# Swapping residues on a minibinder against an Enterococcus DUF3958 protein

The target is a DUF3958 family protein from Enterococcus, or possibly one domain of it.

Target sequence: MTDTNEKIRSEELKLEHELDQVEDDKKQIAHISKEYEEFFHHTSSLFVGLEEQFSQNDFNWYINDHSEDLRNRKQHIFGDIEEESQQLHKRKLSIEDEQNELFYKKKKLFMNKESEMNGC

Its site is helical, with aromatic and aliphatic side chains interspersed among polar and charged ones. The 85-residue starting minibinder met it mainly through helices 2 and 3 and their connecting loop.

Starting binder: MREERAAERAERDFDRFVRALRSFERRGSGSLREVFEFLIEIQRSFLDDLDGSAIRRRRKARRAAEKKIIRALALFRRFARRAAR

Each round changed the parent, meaning the best design up to that point. All structures and binding effects here were computed rather than measured, so they may be mistaken.

## Round 1: I40L and R59Q

It would seem that I40L with R59Q left predicted affinity far lower. In the parent, Ile40 on helix 2 rested against target Phe47 and His66, while Arg59 on helix 3 hydrogen-bonded to target His31 and paired with Glu35. Glutamine lacks that charge and leucine branches differently, so either could have mattered. The variant had no reliable pose to inspect.

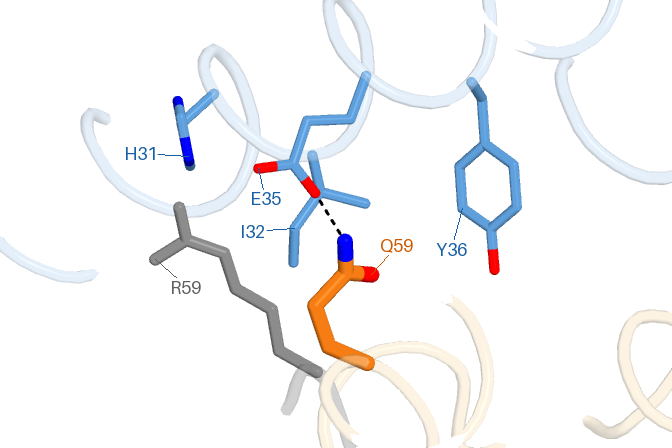
R59Q beside target His31, Ile32, Glu35 and Tyr36, with the old side chain gray, the new one orange and target residues blue. The close-ups each come from a single predicted structure, whose polar contacts are dashed; the description keeps to bonds found in a majority of the models.

## Round 2: L47Y and D48W

The L47Y and D48W change hurt predicted binding. On helix 2, Leu47 had leaned on target Phe40 and Arg73, and Asp48 had formed a salt bridge with that same arginine. Two large rings may have crowded the spot while removing its charge pair, though the variant's placement was too uncertain to show it.

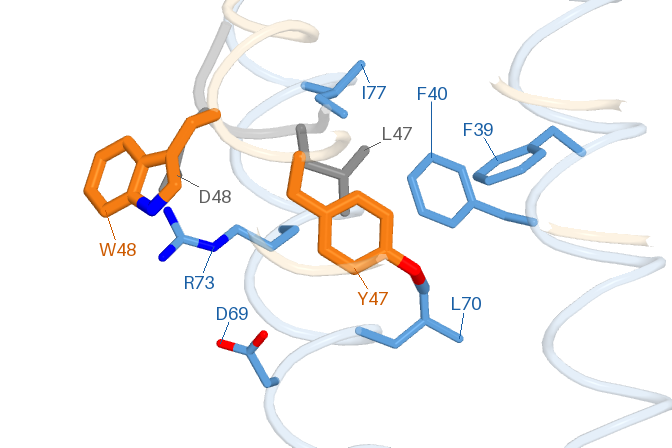
L47Y and D48W near target Phe39, Phe40, Arg73 and Ile77.

## Round 3: R62Q and R77Q

With R62Q and R77Q, the binder's engagement was predicted to be roughly preserved, and the parent stayed. Both sat on helix 3. Gln62 gave up the arginine's contacts with target Glu35 and Tyr36, whereas Gln77 still lay against target Leu50. Binder Arg59 also lost its Glu35 salt bridge, and binder Asp51 gained a hydrogen bond to target His76. Neither swapped arginine looked essential in this parent.

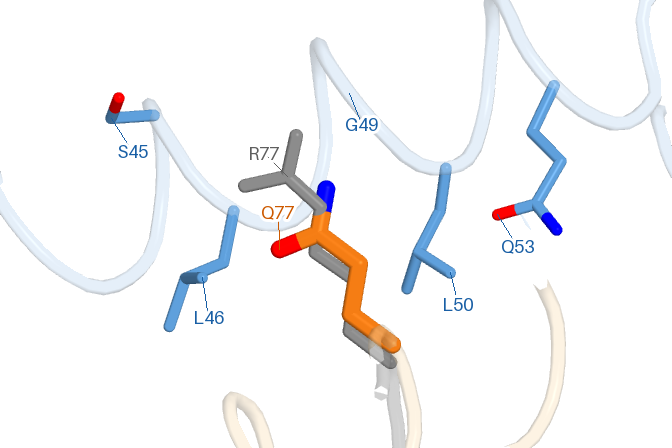
R77Q near target Leu46, Gly49, Leu50 and Gln53.

## Round 4: L32K and R62L

Incorporating L32K and R62L reduced predicted affinity and left no dependable pose. Leu32 on helix 2 had covered target Phe54, and Arg62 had reached target Glu35 and Tyr36. Since losing Arg62 had just been tolerated, I suspect the charge introduced beside Phe54, although leucine at 62 was never tested alone.

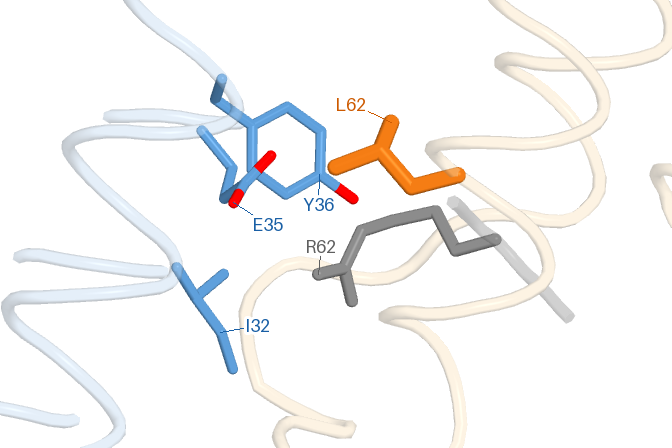
R62L near target Ile32, Glu35 and Tyr36.

## Round 5: I55L and A80T

It would seem that I55L with A80T left predicted affinity much higher, and this became the parent. In the loop, Leu55 settled against target Tyr36, where isoleucine had touched Ile32 and Ile81. On helix 3, Thr80 kept alanine's contact with target Phe54 and backbone hydrogen bond to Gln53, and added another hydrogen bond to Gln53.

Elsewhere, binder Leu32 reached target Phe59 and binder Arg63 paired with target Glu38. Better loop seating and the added hydroxyl were both plausible contributors, but the round could not separate them.

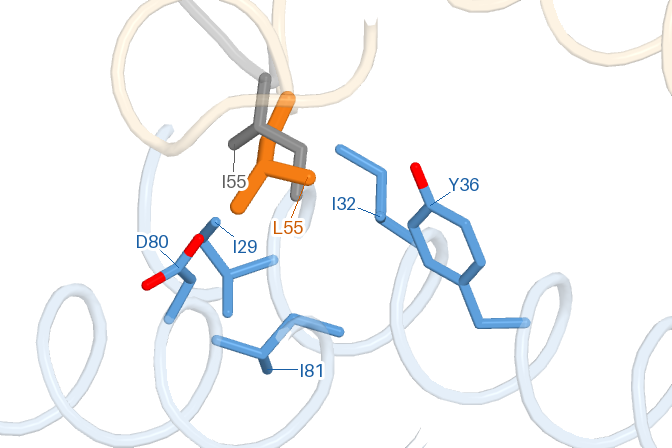
I55L among target Ile29, Ile32, Tyr36 and Ile81.

## Round 6: L50A and R63H

The L50A and R63H change badly hurt predicted binding, and the complex could not be modelled convincingly. Leu50 on helix 2 had sat against target Tyr36, and Arg63 on helix 3 against target Glu35, with a salt bridge to Glu38. Alanine probably left a hydrophobic gap, while histidine, shorter and mostly neutral, would be a weak partner for glutamate.

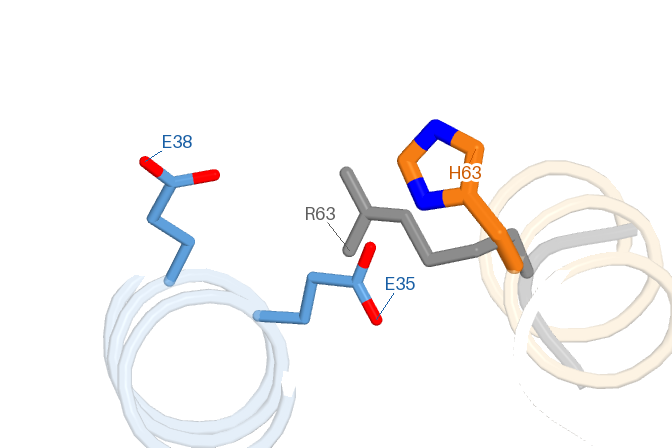
R63H beside target Glu35 and Glu38.

## Round 7: D48Q and A83G

With D48Q and A83G, the binder's engagement was predicted to be severely impaired. Glutamine removed the charge that Asp48 offered target Arg73. Ala83, late in helix 3, had made a backbone hydrogen bond to target Asn57, which glycine could keep in principle, but glycine also loosens helices. With no trustworthy pose, both explanations remained open.

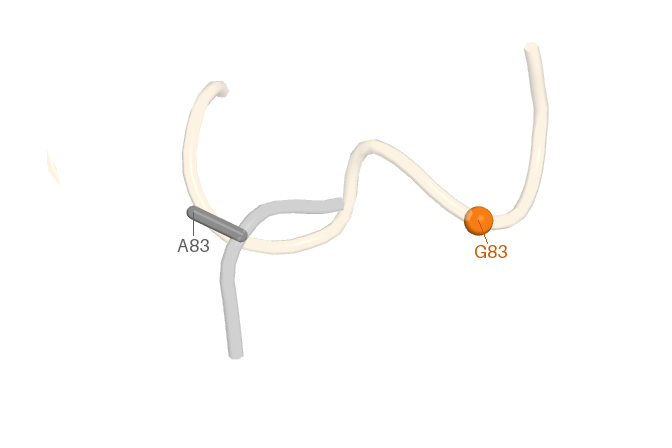
A83G with the variant laid onto the parent's pose, where no target residue is near enough to be drawn.

## Round 8: I69L and R85Q

Incorporating I69L and R85Q sharply reduced predicted affinity, leaving the binding arrangement unresolved. Ile69 on helix 3 had pressed on target Phe39, while the terminal Arg85 only grazed target Asn57. The fit against Phe39 may depend on side-chain branching, but these contacts did not really explain so large a loss.

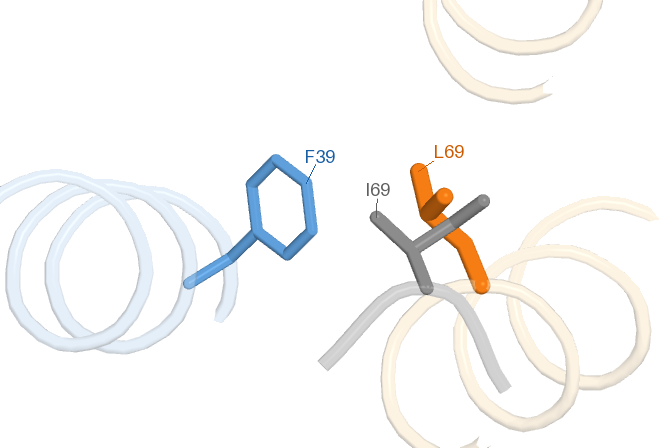
I69L against target Phe39.

## Round 9: R33L and R77H

It would seem that R33L with R77H left predicted affinity far lower. On helix 2, Leu33 touched target Phe59 and Tyr62 but lacked the arginine's hydrogen bond to Tyr62. His77 contacted target Leu46 and Leu50, losing Gly49 and the backbone hydrogen bond to Gln53.

Binder Phe36 also came away from target His66, and binder Glu66 ended up near the like-charged target Glu35. A broader shift in fit may have cost more than either missing arginine.

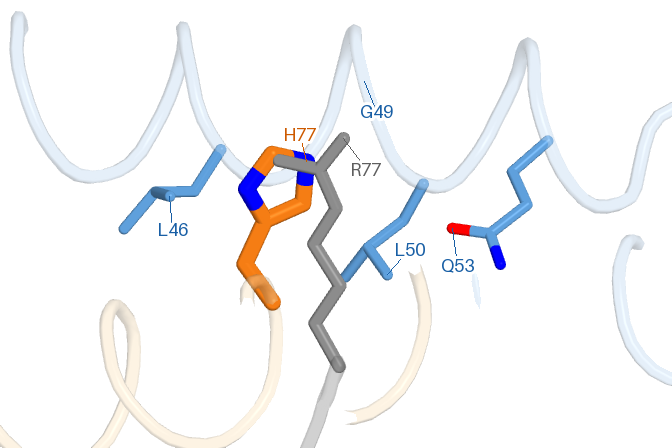
R77H near target Leu46, Gly49, Leu50 and Gln53.

## Round 10: R77Q and T80W

The R77Q and T80W change greatly hurt predicted binding, and no credible pose emerged. Arg77 had lain along target Gly49 and Leu50, Thr80 against target Phe54, and both had hydrogen-bonded to target Gln53. R77Q had been tolerated in an earlier parent, making the tryptophan, perhaps too bulky for this space, the likelier problem.

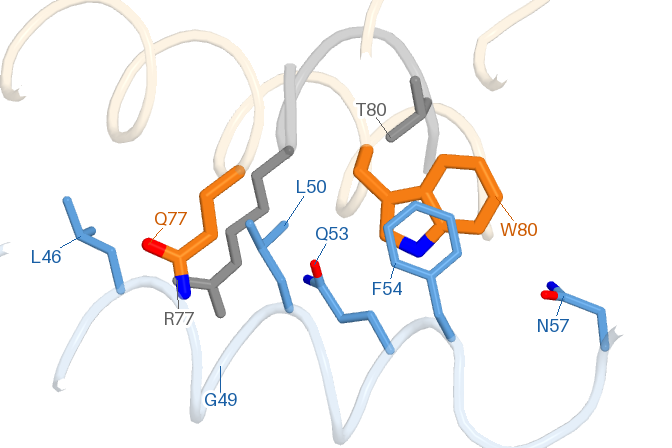
R77Q and T80W around target Leu50, Gln53, Phe54 and Asn57.

## Round 11: L55P and E66M

With L55P and E66M, the binder's engagement was predicted to be enhanced, and both swaps were carried forward. Pro55 touched target Ile81 in place of Tyr36. Met66 on helix 3 kept glutamate's contact with target Phe39 and took up Tyr36 as well.

A flexible, nonpolar chain plausibly suited those rings better than an acid, and proline may have stiffened the loop. The gain came even though binder Arg63 lost its salt bridge to target Glu38.

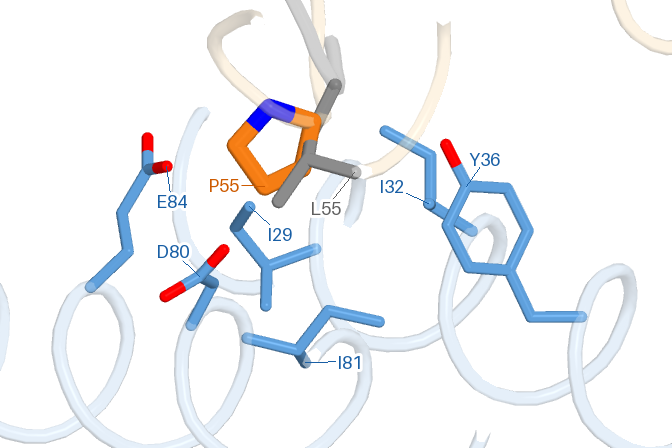
L55P near target Ile32, Tyr36, Ile81 and Glu84.

## Round 12: L32E and M66L

Incorporating L32E and M66L reduced predicted affinity drastically, with no settled pose. Glutamate put a charge where Leu32 had covered target Phe54, echoing round 4. Leucine, shorter and branched, may also have failed to span target Tyr36 and Phe39 as Met66 had.

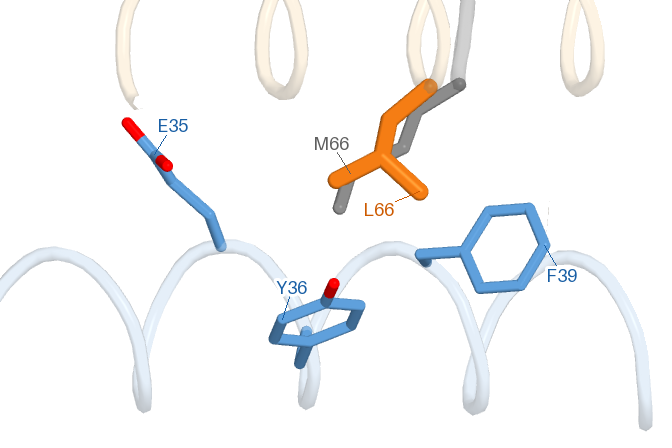
M66L beside target Glu35, Tyr36 and Phe39.

## Round 13: L73Y and A84I

It would seem that L73Y with A84I left predicted affinity lower. On helix 3, Tyr73 touched the same target residues as leucine: Thr43, Leu46 and Phe47. Ile84 kept target Phe54 but lost Gln53. The extra bulk found no new partners at either position and may have fitted less comfortably, though the contacts changed too little to say.

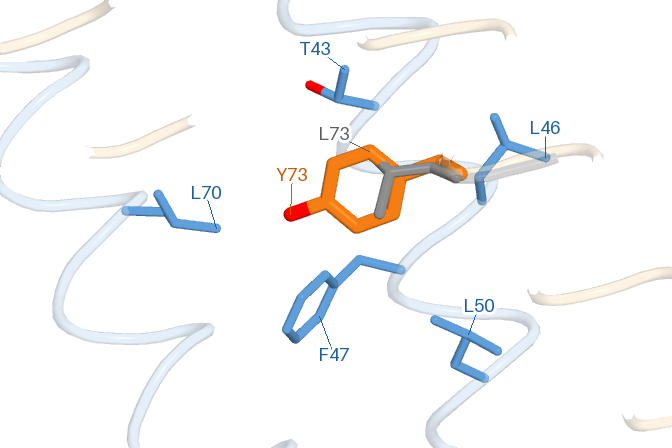
L73Y among target Thr43, Leu46, Phe47 and Leu50.

## Round 14: Q43L and R56L

The Q43L and R56L change helped predicted binding and gave a new parent. Gln43 on helix 2 had only brushed the target, whereas Leu43 nestled against target Phe39, Thr43 and Leu70, a largely nonpolar patch. In the loop, Leu56 stayed on target Asp25, Gln28 and Ile29, giving up Ile32 and the salt bridges to Asp25 and Glu84.

Binder Leu47 also gained target Ile77, while binder Thr80 lost its extra hydrogen bond to target Gln53. Added hydrophobic burial may have outweighed the lost polar contacts, though neither swap was isolated.

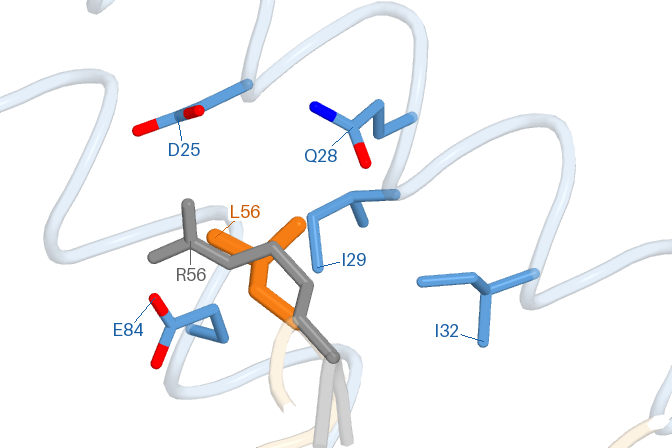
R56L near target Asp25, Gln28, Ile29, Ile32 and Glu84.

## Round 15: R33P and T80A

With R33P and T80A, the binder's engagement was predicted to be about the same, so neither swap was kept. Pro33 met target Phe59 and Tyr62 just as arginine had. Ala80 retained the backbone hydrogen bond to target Gln53 and traded Leu50 for Phe54. This parent apparently needed neither the charge at 33 nor the hydroxyl at 80.

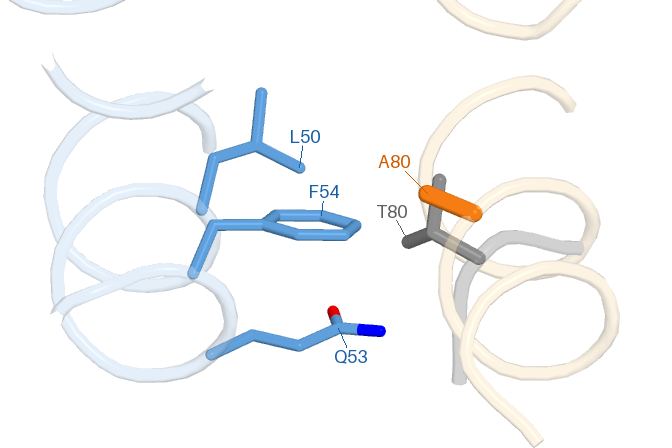
T80A near target Leu50, Gln53 and Phe54.

## Round 16: I70K and R81K

Incorporating I70K and R81K did not appreciably alter predicted affinity, and the parent stood. On helix 3, Lys70 preserved isoleucine's contacts with target Phe39 and His42, presumably through its hydrocarbon stem. Lys81 remained at the fringe of target Gln53, as arginine had been.

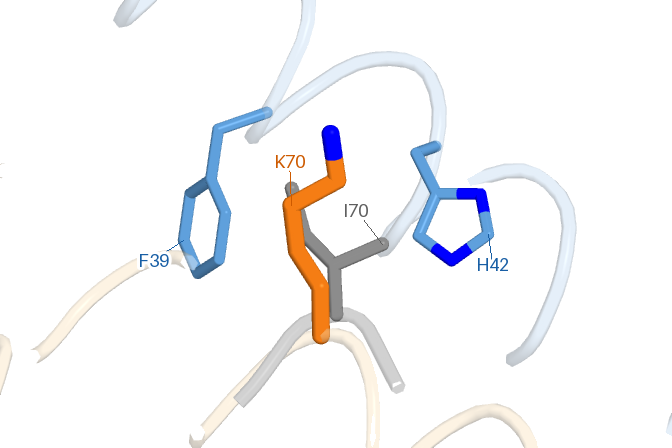
I70K beside target Phe39 and His42.

## Round 17: F36L and L50K

It would seem that F36L with L50K left predicted affinity much lower. Phe36 on helix 2 had been surrounded by target Phe47, Leu50, Phe59, Tyr62, Ile63 and His66, of which leucine retained only Leu50 and Phe59. Lys50 made no lasting contact where leucine had bridged target Tyr36 and Ile77. Binder Leu32 also lost target Phe54 and Phe59, suggesting that the hydrophobic interface had loosened beyond the swapped positions.

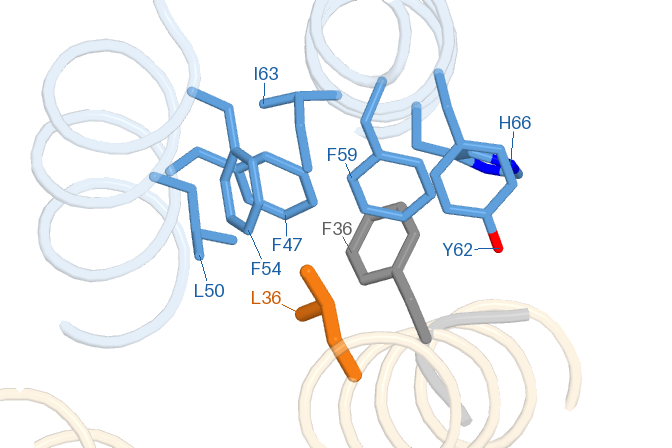
F36L among target Phe47, Leu50, Phe59, Tyr62, Ile63 and His66.

## Round 18: L39Y and R44Y

The L39Y and R44Y change was roughly neutral for predicted binding and was not adopted. On helix 2, Tyr39 reached target Phe47, where leucine had only skimmed Leu46. Tyr44 kept the hydrogen bond to target His66, replaced the Asp69 salt bridge with a hydrogen bond, and lay on Arg73 without charge repulsion. However, binder Leu43 lost target Thr43 and Leu70, so gains and losses may have cancelled.

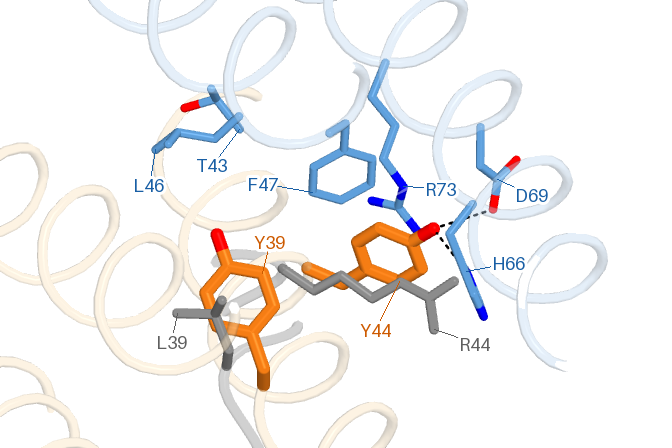
R44Y and L39Y near target Phe47, His66, Asp69 and Arg73.

## Round 19: R59I and F76Y

With R59I and F76Y, the binder's engagement was predicted to be impaired. Ile59 kept target Ile32 and gained Tyr36 but lost the Glu35 salt bridge. Tyr76 on helix 3 added target Leu46 to its Leu50 contact, while binder Phe36 slipped off target His66. That salt bridge had vanished at no evident cost in round 3, so a shifted fit or a hydroxyl among leucines may have mattered too.

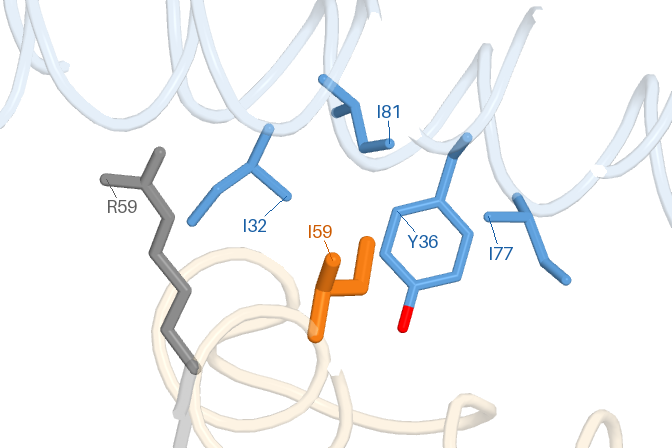
R59I near target Ile32, Tyr36, Ile77 and Ile81, with the old binder laid onto the new pose.

## What the predictions favor for this target

The best design came from round 14 and carried Q43L, I55P, R56L, E66M and A80T. It was predicted to bind far better than the start, with a confidently modelled interface.

Final binder: MREERAAERAERDFDRFVRALRSFERRGSGSLREVFEFLIEILRSFLDDLDGSAPLRRRKARRAAMKKIIRALALFRRFTRRAAR

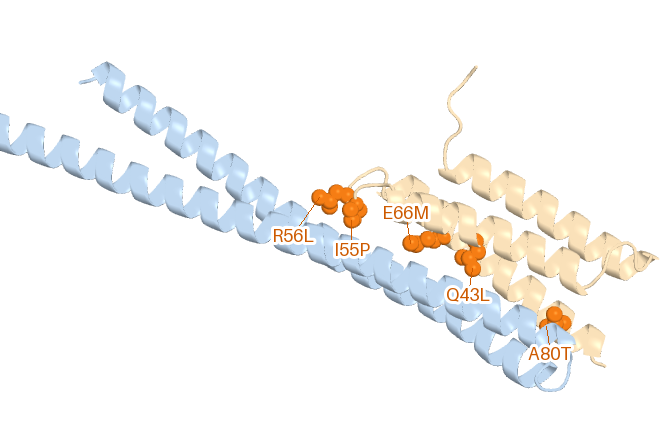
The whole final complex, with the target pale blue, the binder pale orange and side chains that differ from the start as orange spheres.

Because swaps came in pairs, single-position lessons are inferences. The predictions favored a hydrophobic stripe along binder helix 2: Leu32 on target Phe54 and Phe59, Phe36 in the aromatic-rich pocket, Ile40 on target Phe47, and leucines at 43, 47 and 50. On helix 3, they favored Met66 across target Tyr36 and Phe39, Ile69 on Phe39, and Leu73 and Phe76 against target Leu46 and Leu50 respectively. Proline and leucine suited loop positions 55 and 56.

Among polar contacts, binder Asp48 opposite target Arg73 and binder Arg59 near target Glu35 looked worth keeping, while binder positions 33, 44, 62, 70, 77 and 81 each tolerated a replacement. Position 80 did well with a small residue, alanine or threonine. The predictions argued against charge at 32 or 50, smaller side chains at 36 or 50, and large rings at 47, 48, 73 or 80. Even leucine deserved caution at 40, 66 and 69, where this target may be selecting for shape as well as hydrophobicity.